Q: What are the target and the starting design?

A: The target is the ribonuclease VapC from Planctomycetota: MTRRYLLDSGPASDFLFKRKGVDQRVERIKRAGAKIGICIPVLGEILGGLEASASRVASLALARRYLGKLVCWPYDRAAAQEYGRIFAELKKRGRIIQQIDTQIAAIALTLGDCTVVSYDGGLAGVPGLTVENWS

The binder is a nanobody, numbered sequentially along its chain: QVQLVQSGGGLVQAGGSLRLSCAASVRIESIPIMGWYRQAPGKQRELVADILDDGETVYADSGKGRFTISRDNAKNTVYLQMNRLKPEDTAVYYCHAPDNRGPFSNAWGQGTQVTVSS

Predicted structure:
């Protein structure tokens, strides 16, 4: 069993809005003693979507309540160094991906023993990265 | 996908009351936010009230103190009780919930006309 789960924006949104059973799966993972969370770049994407949403005030209240149940990992110097290594490798292979996805991968690899939860197939191509799709 | 079916509305004299109902195609316990919006002729759709899954409510200033949003899980329905209605409350009222088709998708009811005569 992996010790850490890092949610991409899609799964994090599904956690927040109780879609696809993600909220129930988060509880099972926490009960099993693993850490589960988001990272600062993902938080920015989520908050941007909520600020633009139809139910802005209520959505931000929901986020305040439920995102506090998750770890939020930083994008620090170590992650930035890992970002550089990942970017260079992907460029060599002709497989550049979105900046935020590279940041998520870098954070996960920096943490170690971390599975990224994502619906995006592009992350699976990052060397050394473990990815699950909970859809 | 979430389907929202509205009932209620109609014509009422100023000072009167109406109750709007919105039934969901899925259990509303699984919908973290439900709400009501309205759109008057020539205006943009605006929030009236939201209710969260724990019962927390958010009200727009225009209806605050006069309108009450509530949910009845047994009837799978969200209500908007509108009291002391004014002509400026005349609008089409829409039930709203986030949809389960995508990260920020929305489901809207069909709309219900509320007309308040002076």
């Amino acid at each position: 069993m992996t010790r850490r789960y890092l949610l991409d924006s899609g799964p994090a949104s599904d956690f927040l809005f109780k879609r696809k059973g993600v909220d129930q799966r988060v509880e099972r993972i926490k009960r099993a003693g693993a850490k589960i969370g988001i990272c600062i770049p993902v938080l920015g994407e989520i908050l941007g979507g909520l600020e633009a949403s139809a139910s802005r005030v209520a959505s931000l209240a929901l986020a305040r309540r439920y995102l506090g149940k998750l770890v939020c990992w930083p994008y620090d110097r170590a992650a930035a160094q890992e970002y550089g290594r990942i970017f260079a490798e992907l460029k060599k292979r002709g497989r550049i991906i979105q900046q935020i996805d590279t940041q998520i991968a870098a954070i996960a690899l920096t943490l170690g023993d971390c599975t990224v939860v994502s619906y995006d197939g592009g992350l699976a191509g990052v060397p050394g990265l473990t990815v699950e799709n909970w859809s | 996908q979430v389907q929202l079916v509205q009932s209620g509305g109609g014509l009422v004299q100023a000072g009167g009351s109406l109750r709007l109902s919105c039934a969901a195609s899925v259990r509303i316990e699984s919908i973290p936010i439900m709400g009501w919006y309205r759109q008057a002729p020539g205006k943009q759709r605006e929030l009236v009230a939201d209710i969260l899954d724990d019962g927390e409510t958010v009200y727009a200033d225009s209806g605050k103190g006069r309108f009450t949003i509530s949910r009845d899980n047994a009837k799978n329905t969200v209500y908007l009780q509108m009291n002391r209605l004014k002509p400026e409350d005349t609008a089409v009222y829409y039930c709203h919930a986030p949809d389960n088709r995508g990260p920020f998708s929305n489901a809207w009811g069909q709309g219900t006309q509320v007309t308040v005569s002076s």

All structures and binding outcomes here are computed predictions, not measurements.

Q: How does the nanobody sit?

A: Its CDR1 rests against the target's helical residues Phe17, Ala58 and Leu62. CDR2 brings aspartates up to the target's Lys18 and Arg65, while the CDR3 backbone hydrogen-bonds to the target's Arg19. Each trial mutates the nanobody and is compared with the parent, the best design so far.

Q: How would you characterise the impact of D53I, D54Y and G102Y on the bound state?

A: It is predicted to be greatly destabilised. In the parent, CDR2's Asp53 and Asp54 form salt bridges with the target's Arg65, and CDR3's Gly102 makes a backbone hydrogen bond to the target's Arg19. The variant has no reliable pose. Lost charge or added bulk could be responsible, but this trial cannot separate them.

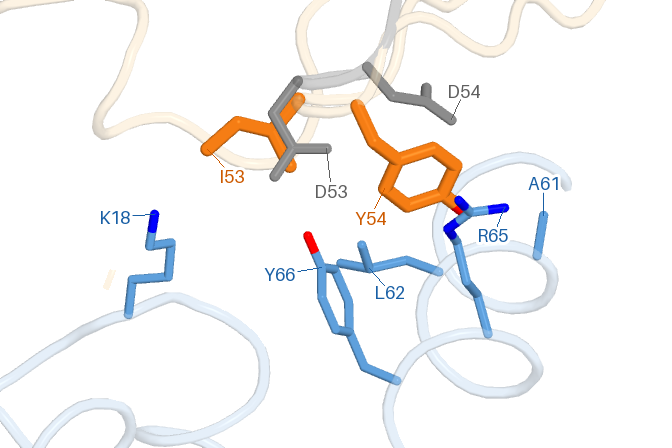
D54Y and D53I near the target's Lys18, Arg65 and Tyr66, with old side chains gray, new ones orange and target residues blue. The close-ups each come from a single predicted structure, whose polar contacts are dashed; the text counts only contacts that most of the models share.

Q: How's binding affected by P32Y, L52E and D53G?

A: Very negatively, in the prediction. CDR1's Pro32 ordinarily lies against the target's Phe17 and Leu62, and CDR2's Leu52 against its Ala58. These nonpolar contacts are altered along with Asp53, and no dependable placement emerges.

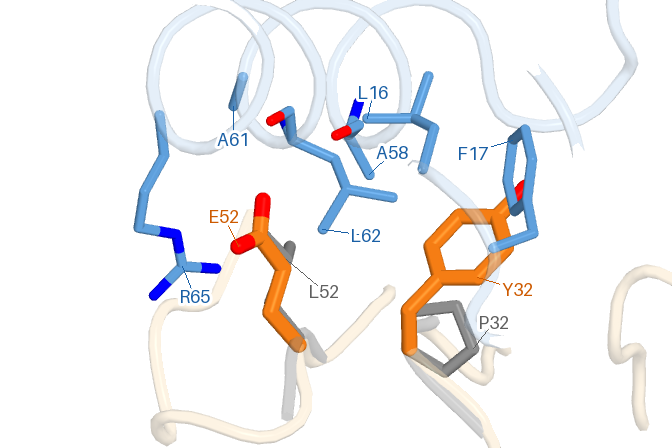
L52E and P32Y, overlaid on the parent's pose, near the target's Phe17, Ala58 and Leu62.

Q: Does D53A alone improve complementarity with the target?

A: No, predicted binding worsens sharply, and the pose becomes uncertain. Asp53 pairs with the target's Lys18 and Arg65 and hydrogen-bonds to its Tyr66, none of which alanine can do. This suggests an anchor whose loss could also account for both earlier results.

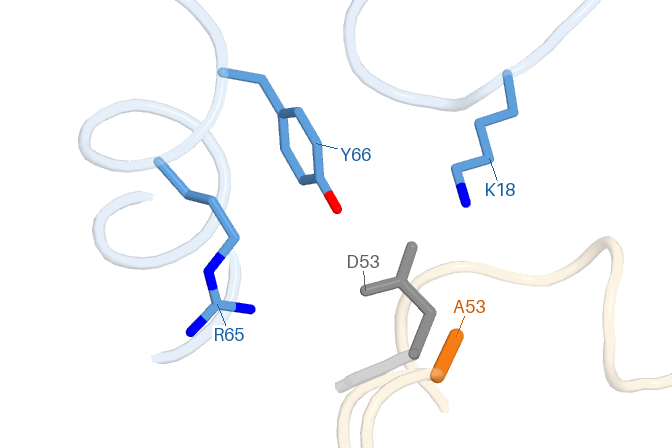
D53A with the target's Lys18, Arg65 and Tyr66.

Q: What does D99G do to the bound state?

A: It is predicted to be stabilised, and this becomes the parent. The CDR3 residue keeps its backbone hydrogen bond to the target's Arg19. The binder's His96 now meets the target's Ala54, and its Phe104 reaches the target's Phe17 and Ile46. Glycine's flexibility may let the loop settle closer.

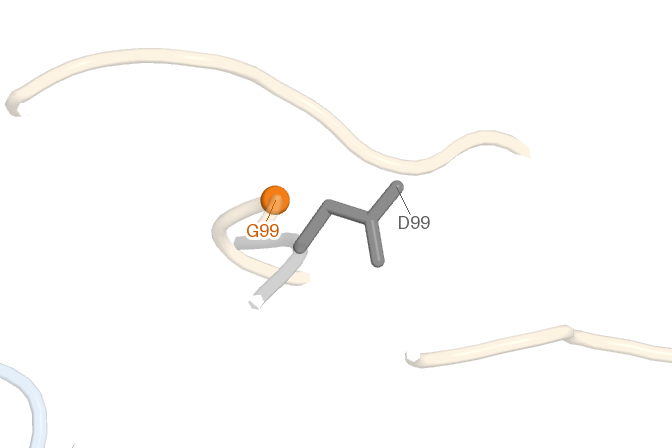
D99G, with no target residue close enough to draw.

Q: How's binding affected by P98Q, G99D and P103I?

A: It is predicted to suffer badly, with no convincing pose. In the parent, Pro98 touches the target's Phe17, while the Gly99 and Pro103 backbones bond to its Arg19. Removing both prolines and the glycine may reshape CDR3, though no single mutation can be blamed.

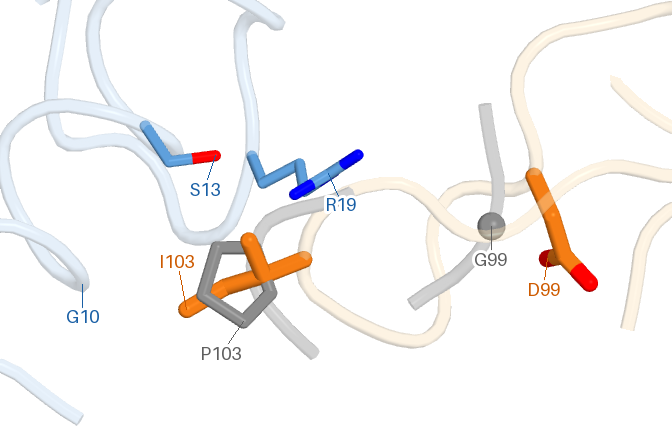
P103I and G99D near the target's Gly10, Ser13 and Arg19.

Q: Does S30D improve the fit?

A: No, predicted binding is essentially unchanged, so the parent stays. Serine and aspartate at this CDR1 position both only graze the target's Phe17 and Lys18, and the added charge finds no salt bridge.

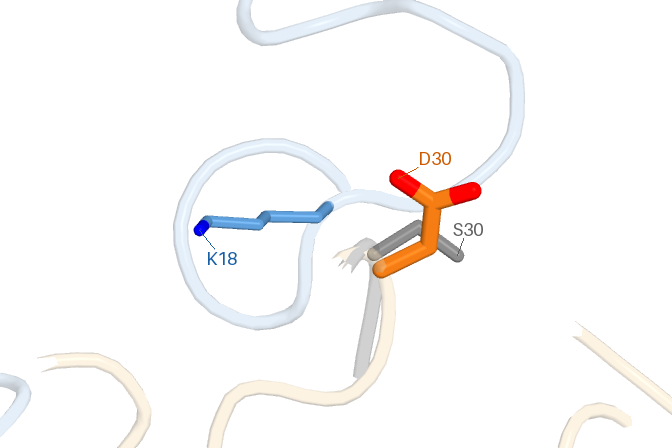
S30D beside the target's Lys18.

Q: What is the impact of F104D on the bound state?

A: It is predicted to be about as stable, and the mutation is not kept. Phe104 lies against the target's Phe17, Ile46, Gly49 and Leu50, whereas aspartate makes no lasting contact. The binder's Gly99 and Pro103 also lose their bonds to the target's Arg19, while its Pro32 gains contact with the target's Lys18. The contacts don't explain why so much loss costs so little.

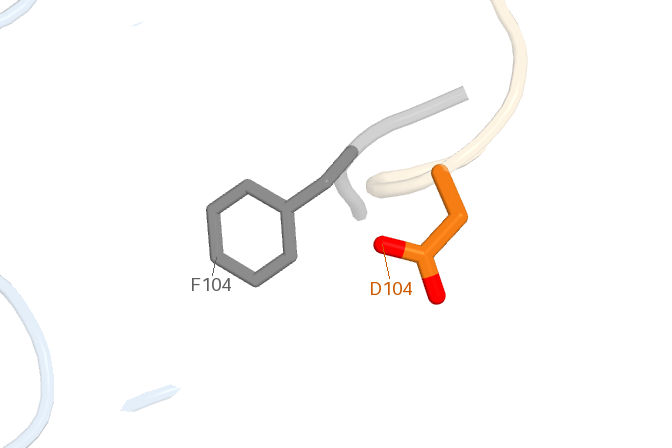
F104D, with the old binder overlaid on the new pose and no target residue close enough to draw.

Q: How's binding affected by L52R?

A: Very negatively, by prediction. Leu52 sits against the target's Ala58 and Leu62, and with arginine no trustworthy pose is found. A long, positive side chain probably suits neither that nonpolar helix face nor the target's nearby Arg65.

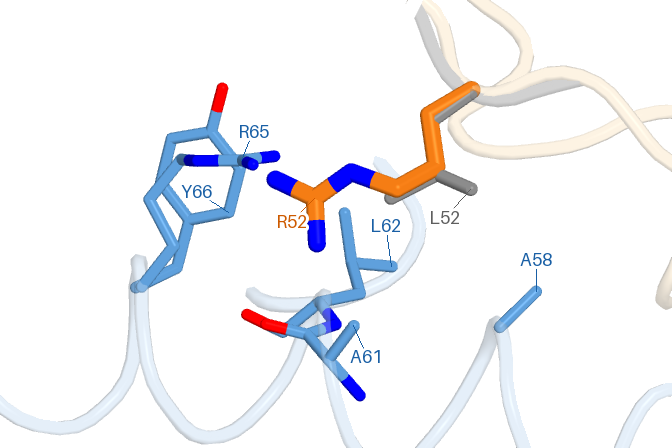
L52R, overlaid on the parent's pose, near the target's Ala58, Leu62 and Arg65.

Q: Do S30D, N100D and P103R together improve complementarity?

A: Yes, predicted binding improves, and all are carried forward. Arg103 keeps proline's backbone bond to the target's Arg19, lies along its Ser9 and Ser13, and forms a salt bridge with its Glu45. Binder positions 30 and 100 remain marginal. The binder's Glu29 gains a backbone bond to the target's Lys18, while its His96 leaves the target's Ala54. The new charge pair is a plausible cause, but P103R is never tried alone.

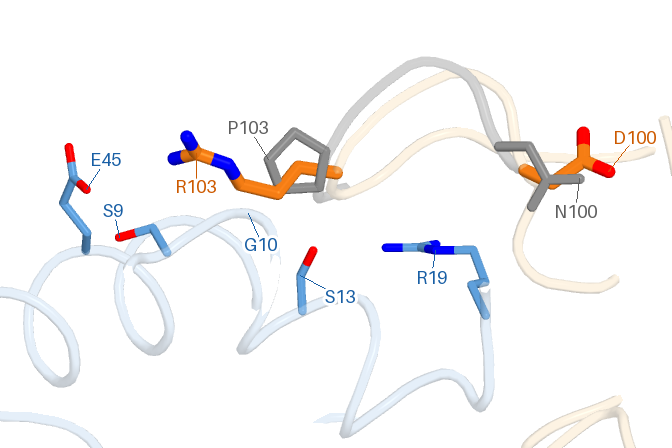
P103R and N100D near the target's Ser9, Ser13, Arg19 and Glu45.

Q: How does N106F change the bound state?

A: It is predicted to be stabilised, giving a new parent. Asparagine in this CDR3 position only brushes the target's Ala54, whereas phenylalanine settles against Phe17, Ala54 and Ser55 there. The binder's Phe104 also extends to the target's Ser13 and Leu16. The extra buried surface apparently outweighs losses elsewhere, including Glu29's new hydrogen bond.

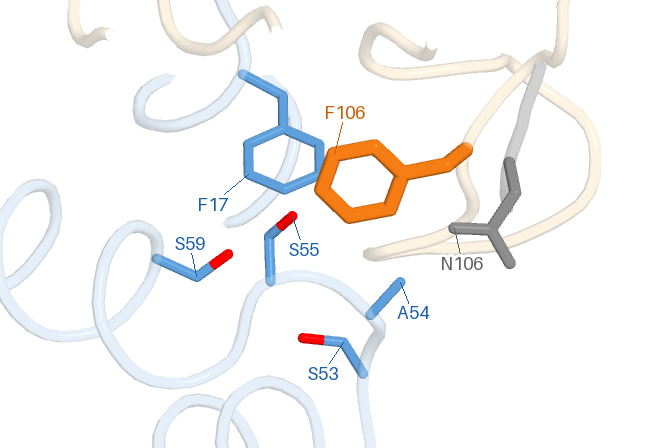
N106F with the target's Phe17, Ala54 and Ser55.

Q: How's binding affected by L52D, D53S and F106H?

A: It is predicted to weaken greatly, leaving no reliable pose. Polar residues replace Leu52, which meets the target's Ala58, and Phe106, which meets its Phe17. Asp53's salt bridges go too, and that alone might suffice.

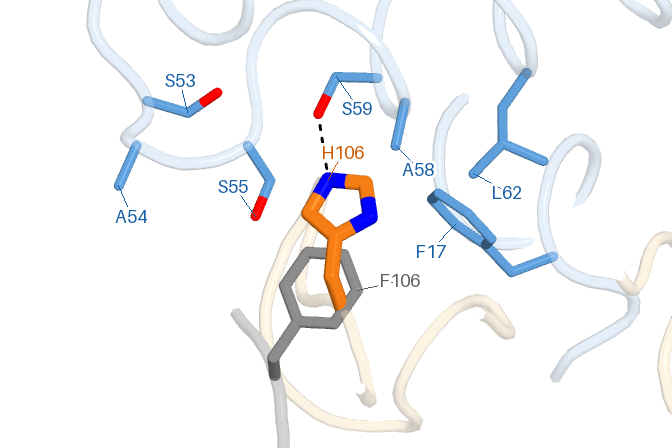
F106H near the target's Phe17, Ala54 and Ser55.

Q: Does P98G improve the fit?

A: No, predicted binding is far worse. Proline rests on the target's Phe17, but glycine holds no contact. The binder's Gly102 also loses its bond to the target's Arg19, and its Phe104 withdraws from the target's Ser13 and Leu16. Proline's rigidity likely helps organise the loop.

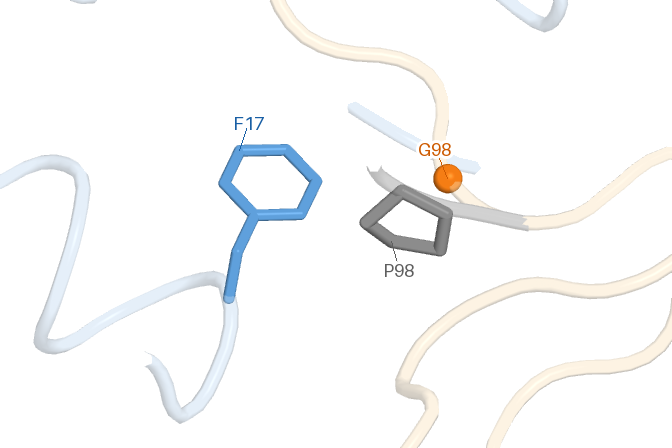
P98G beside the target's Phe17.

Q: What does D30T do to the bound state?

A: It is predicted to be practically unaltered, and Asp30 stays. Either residue merely skims the target's Lys18, consistent with a tolerant position at the rim.

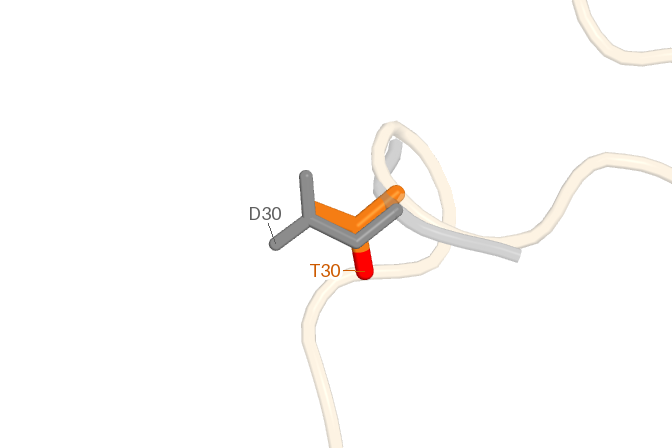
D30T, with no target residue near enough to show.

Q: How's binding affected by D50S?

A: The predicted effect is strongly negative. CDR2's Asp50 hydrogen-bonds to the target's Ser55 and contacts its Ala58, while the shorter serine hardly reaches Ala58. The binder's framework Tyr37 loses its bond to the backbone of the target's Ser55, and nearby packing shifts. Asp50 seems to hold this region in register.

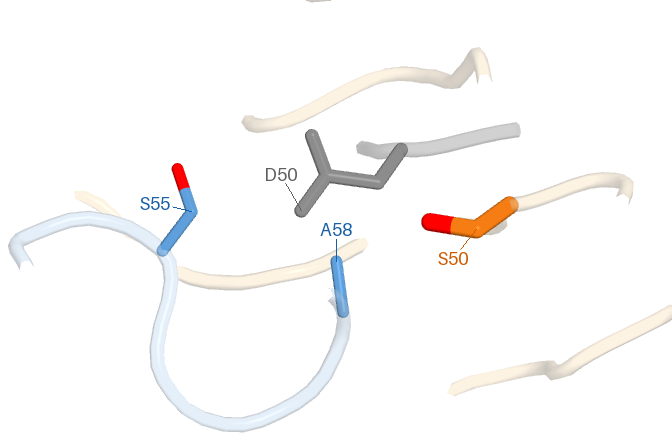
D50S with the target's Ser55 and Ala58.

Q: Do L52W, D53N and G99Q improve complementarity?

A: No, predicted binding worsens drastically, without a credible pose. Tryptophan adds bulk where Leu52 meets the target's Ala58, and glutamine replaces the glycine bonded to its Arg19. Asparagine resembles Asp53 but lacks the charge for its salt bridges. Their individual effects remain unresolved.

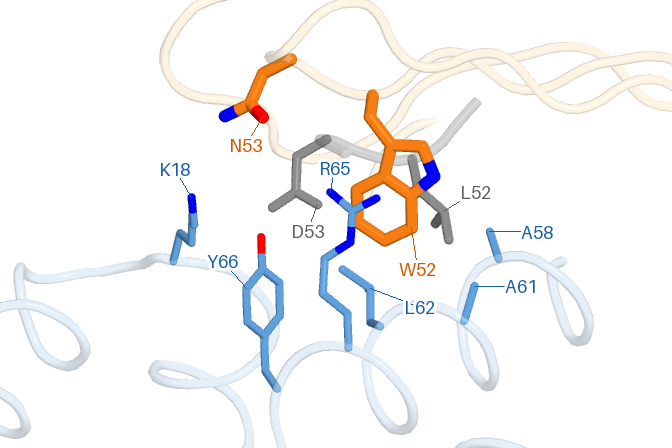
L52W and D53N near the target's Lys18, Ala58, Arg65 and Tyr66.

Q: What is the impact of D54L on the bound state?

A: It is predicted to be much the same, so the parent stands. Leucine gives up the salt bridge with the target's Arg65 but still lies against that side chain. The charge here appears dispensable, perhaps because the binder's Asp53 already pairs with that arginine.

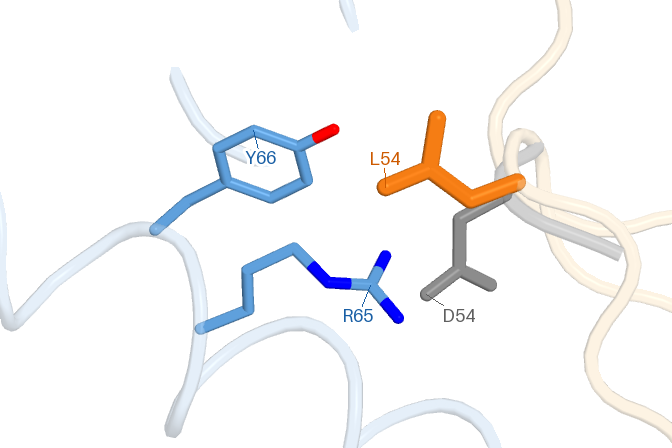
D54L with the target's Arg65 and Tyr66.

Q: How's binding affected by D100S?

A: It isn't, really, in the prediction, and Asp100 remains. Like asparagine earlier, aspartate and serine scarcely reach the target's Arg19, so the charge seems to add little.

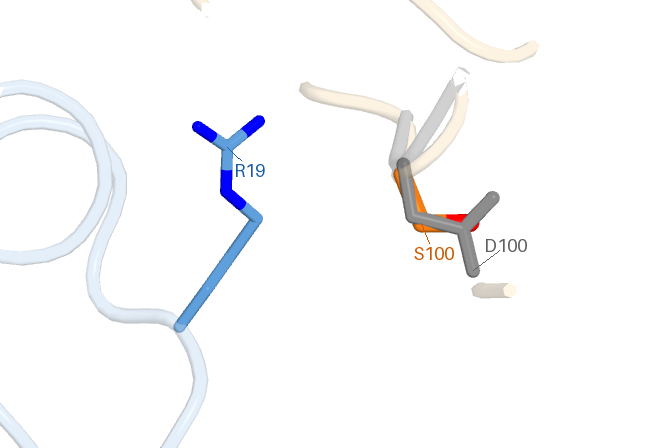
D100S beside the target's Arg19.

Q: Does F104P improve the fit?

A: No, predicted binding worsens greatly. Phenylalanine covers a patch including the target's Leu16, Phe17, Ile46 and Leu50, while proline just grazes its Gly49 and Ser53. The binder's Arg103 loses its bond to the target's Arg19, and its Phe106 leaves the target's Phe17. Since aspartate is tolerated here in an earlier parent, proline's backbone constraint may matter more than losing the ring.

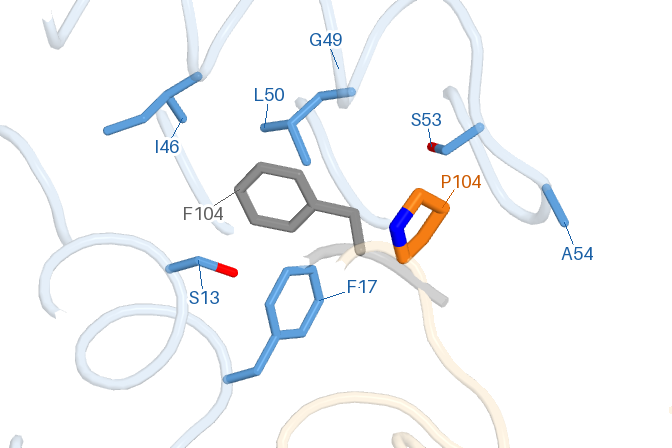
F104P near the target's Phe17, Ile46, Gly49 and Leu50.

Q: Which design is best overall?

A: The one carrying S30D, D99G, N100D, P103R and N106F, which has a confidently modelled interface and far better predicted binding than the start: QVQLVQSGGGLVQAGGSLRLSCAASVRIEDIPIMGWYRQAPGKQRELVADILDDGETVYADSGKGRFTISRDNAKNTVYLQMNRLKPEDTAVYYCHAPGDRGRFSFAWGQGTQVTVSS

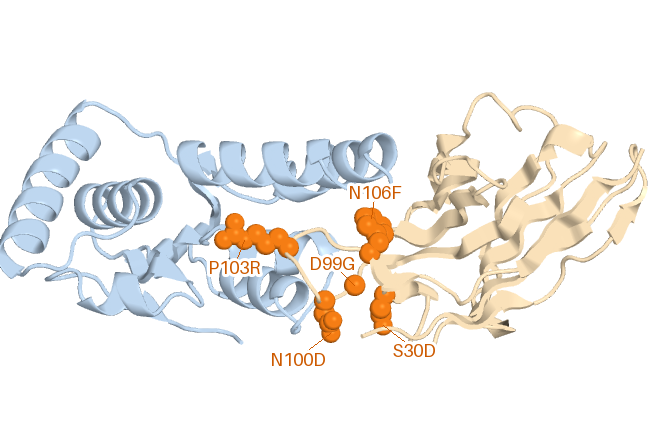
The final complex, with the target pale blue, the binder pale orange and side chains that differ from the start as orange spheres.

Q: What does this target want from a binder?

A: In CDR2, the predictions favor Asp53 facing the target's Lys18, Arg65 and Tyr66, Asp50 bonding to its Ser55, and a nonpolar Leu52 against its Ala58. In CDR3, they favor Pro98 and an aromatic Phe106 against the target's Phe17, with a flexible Gly99 and backbone bonds to its Arg19. Arg103 reaching the target's Glu45 belongs to a favorable combination, and Phe104 covers the hydrophobic patch, though its ring may not be essential.

Binder positions 30, 54 and 100 tolerate the single substitutions tried. The predictions argue against removing the aspartate at 50 or 53, and against arginine at 52, glycine at 98 or proline at 104.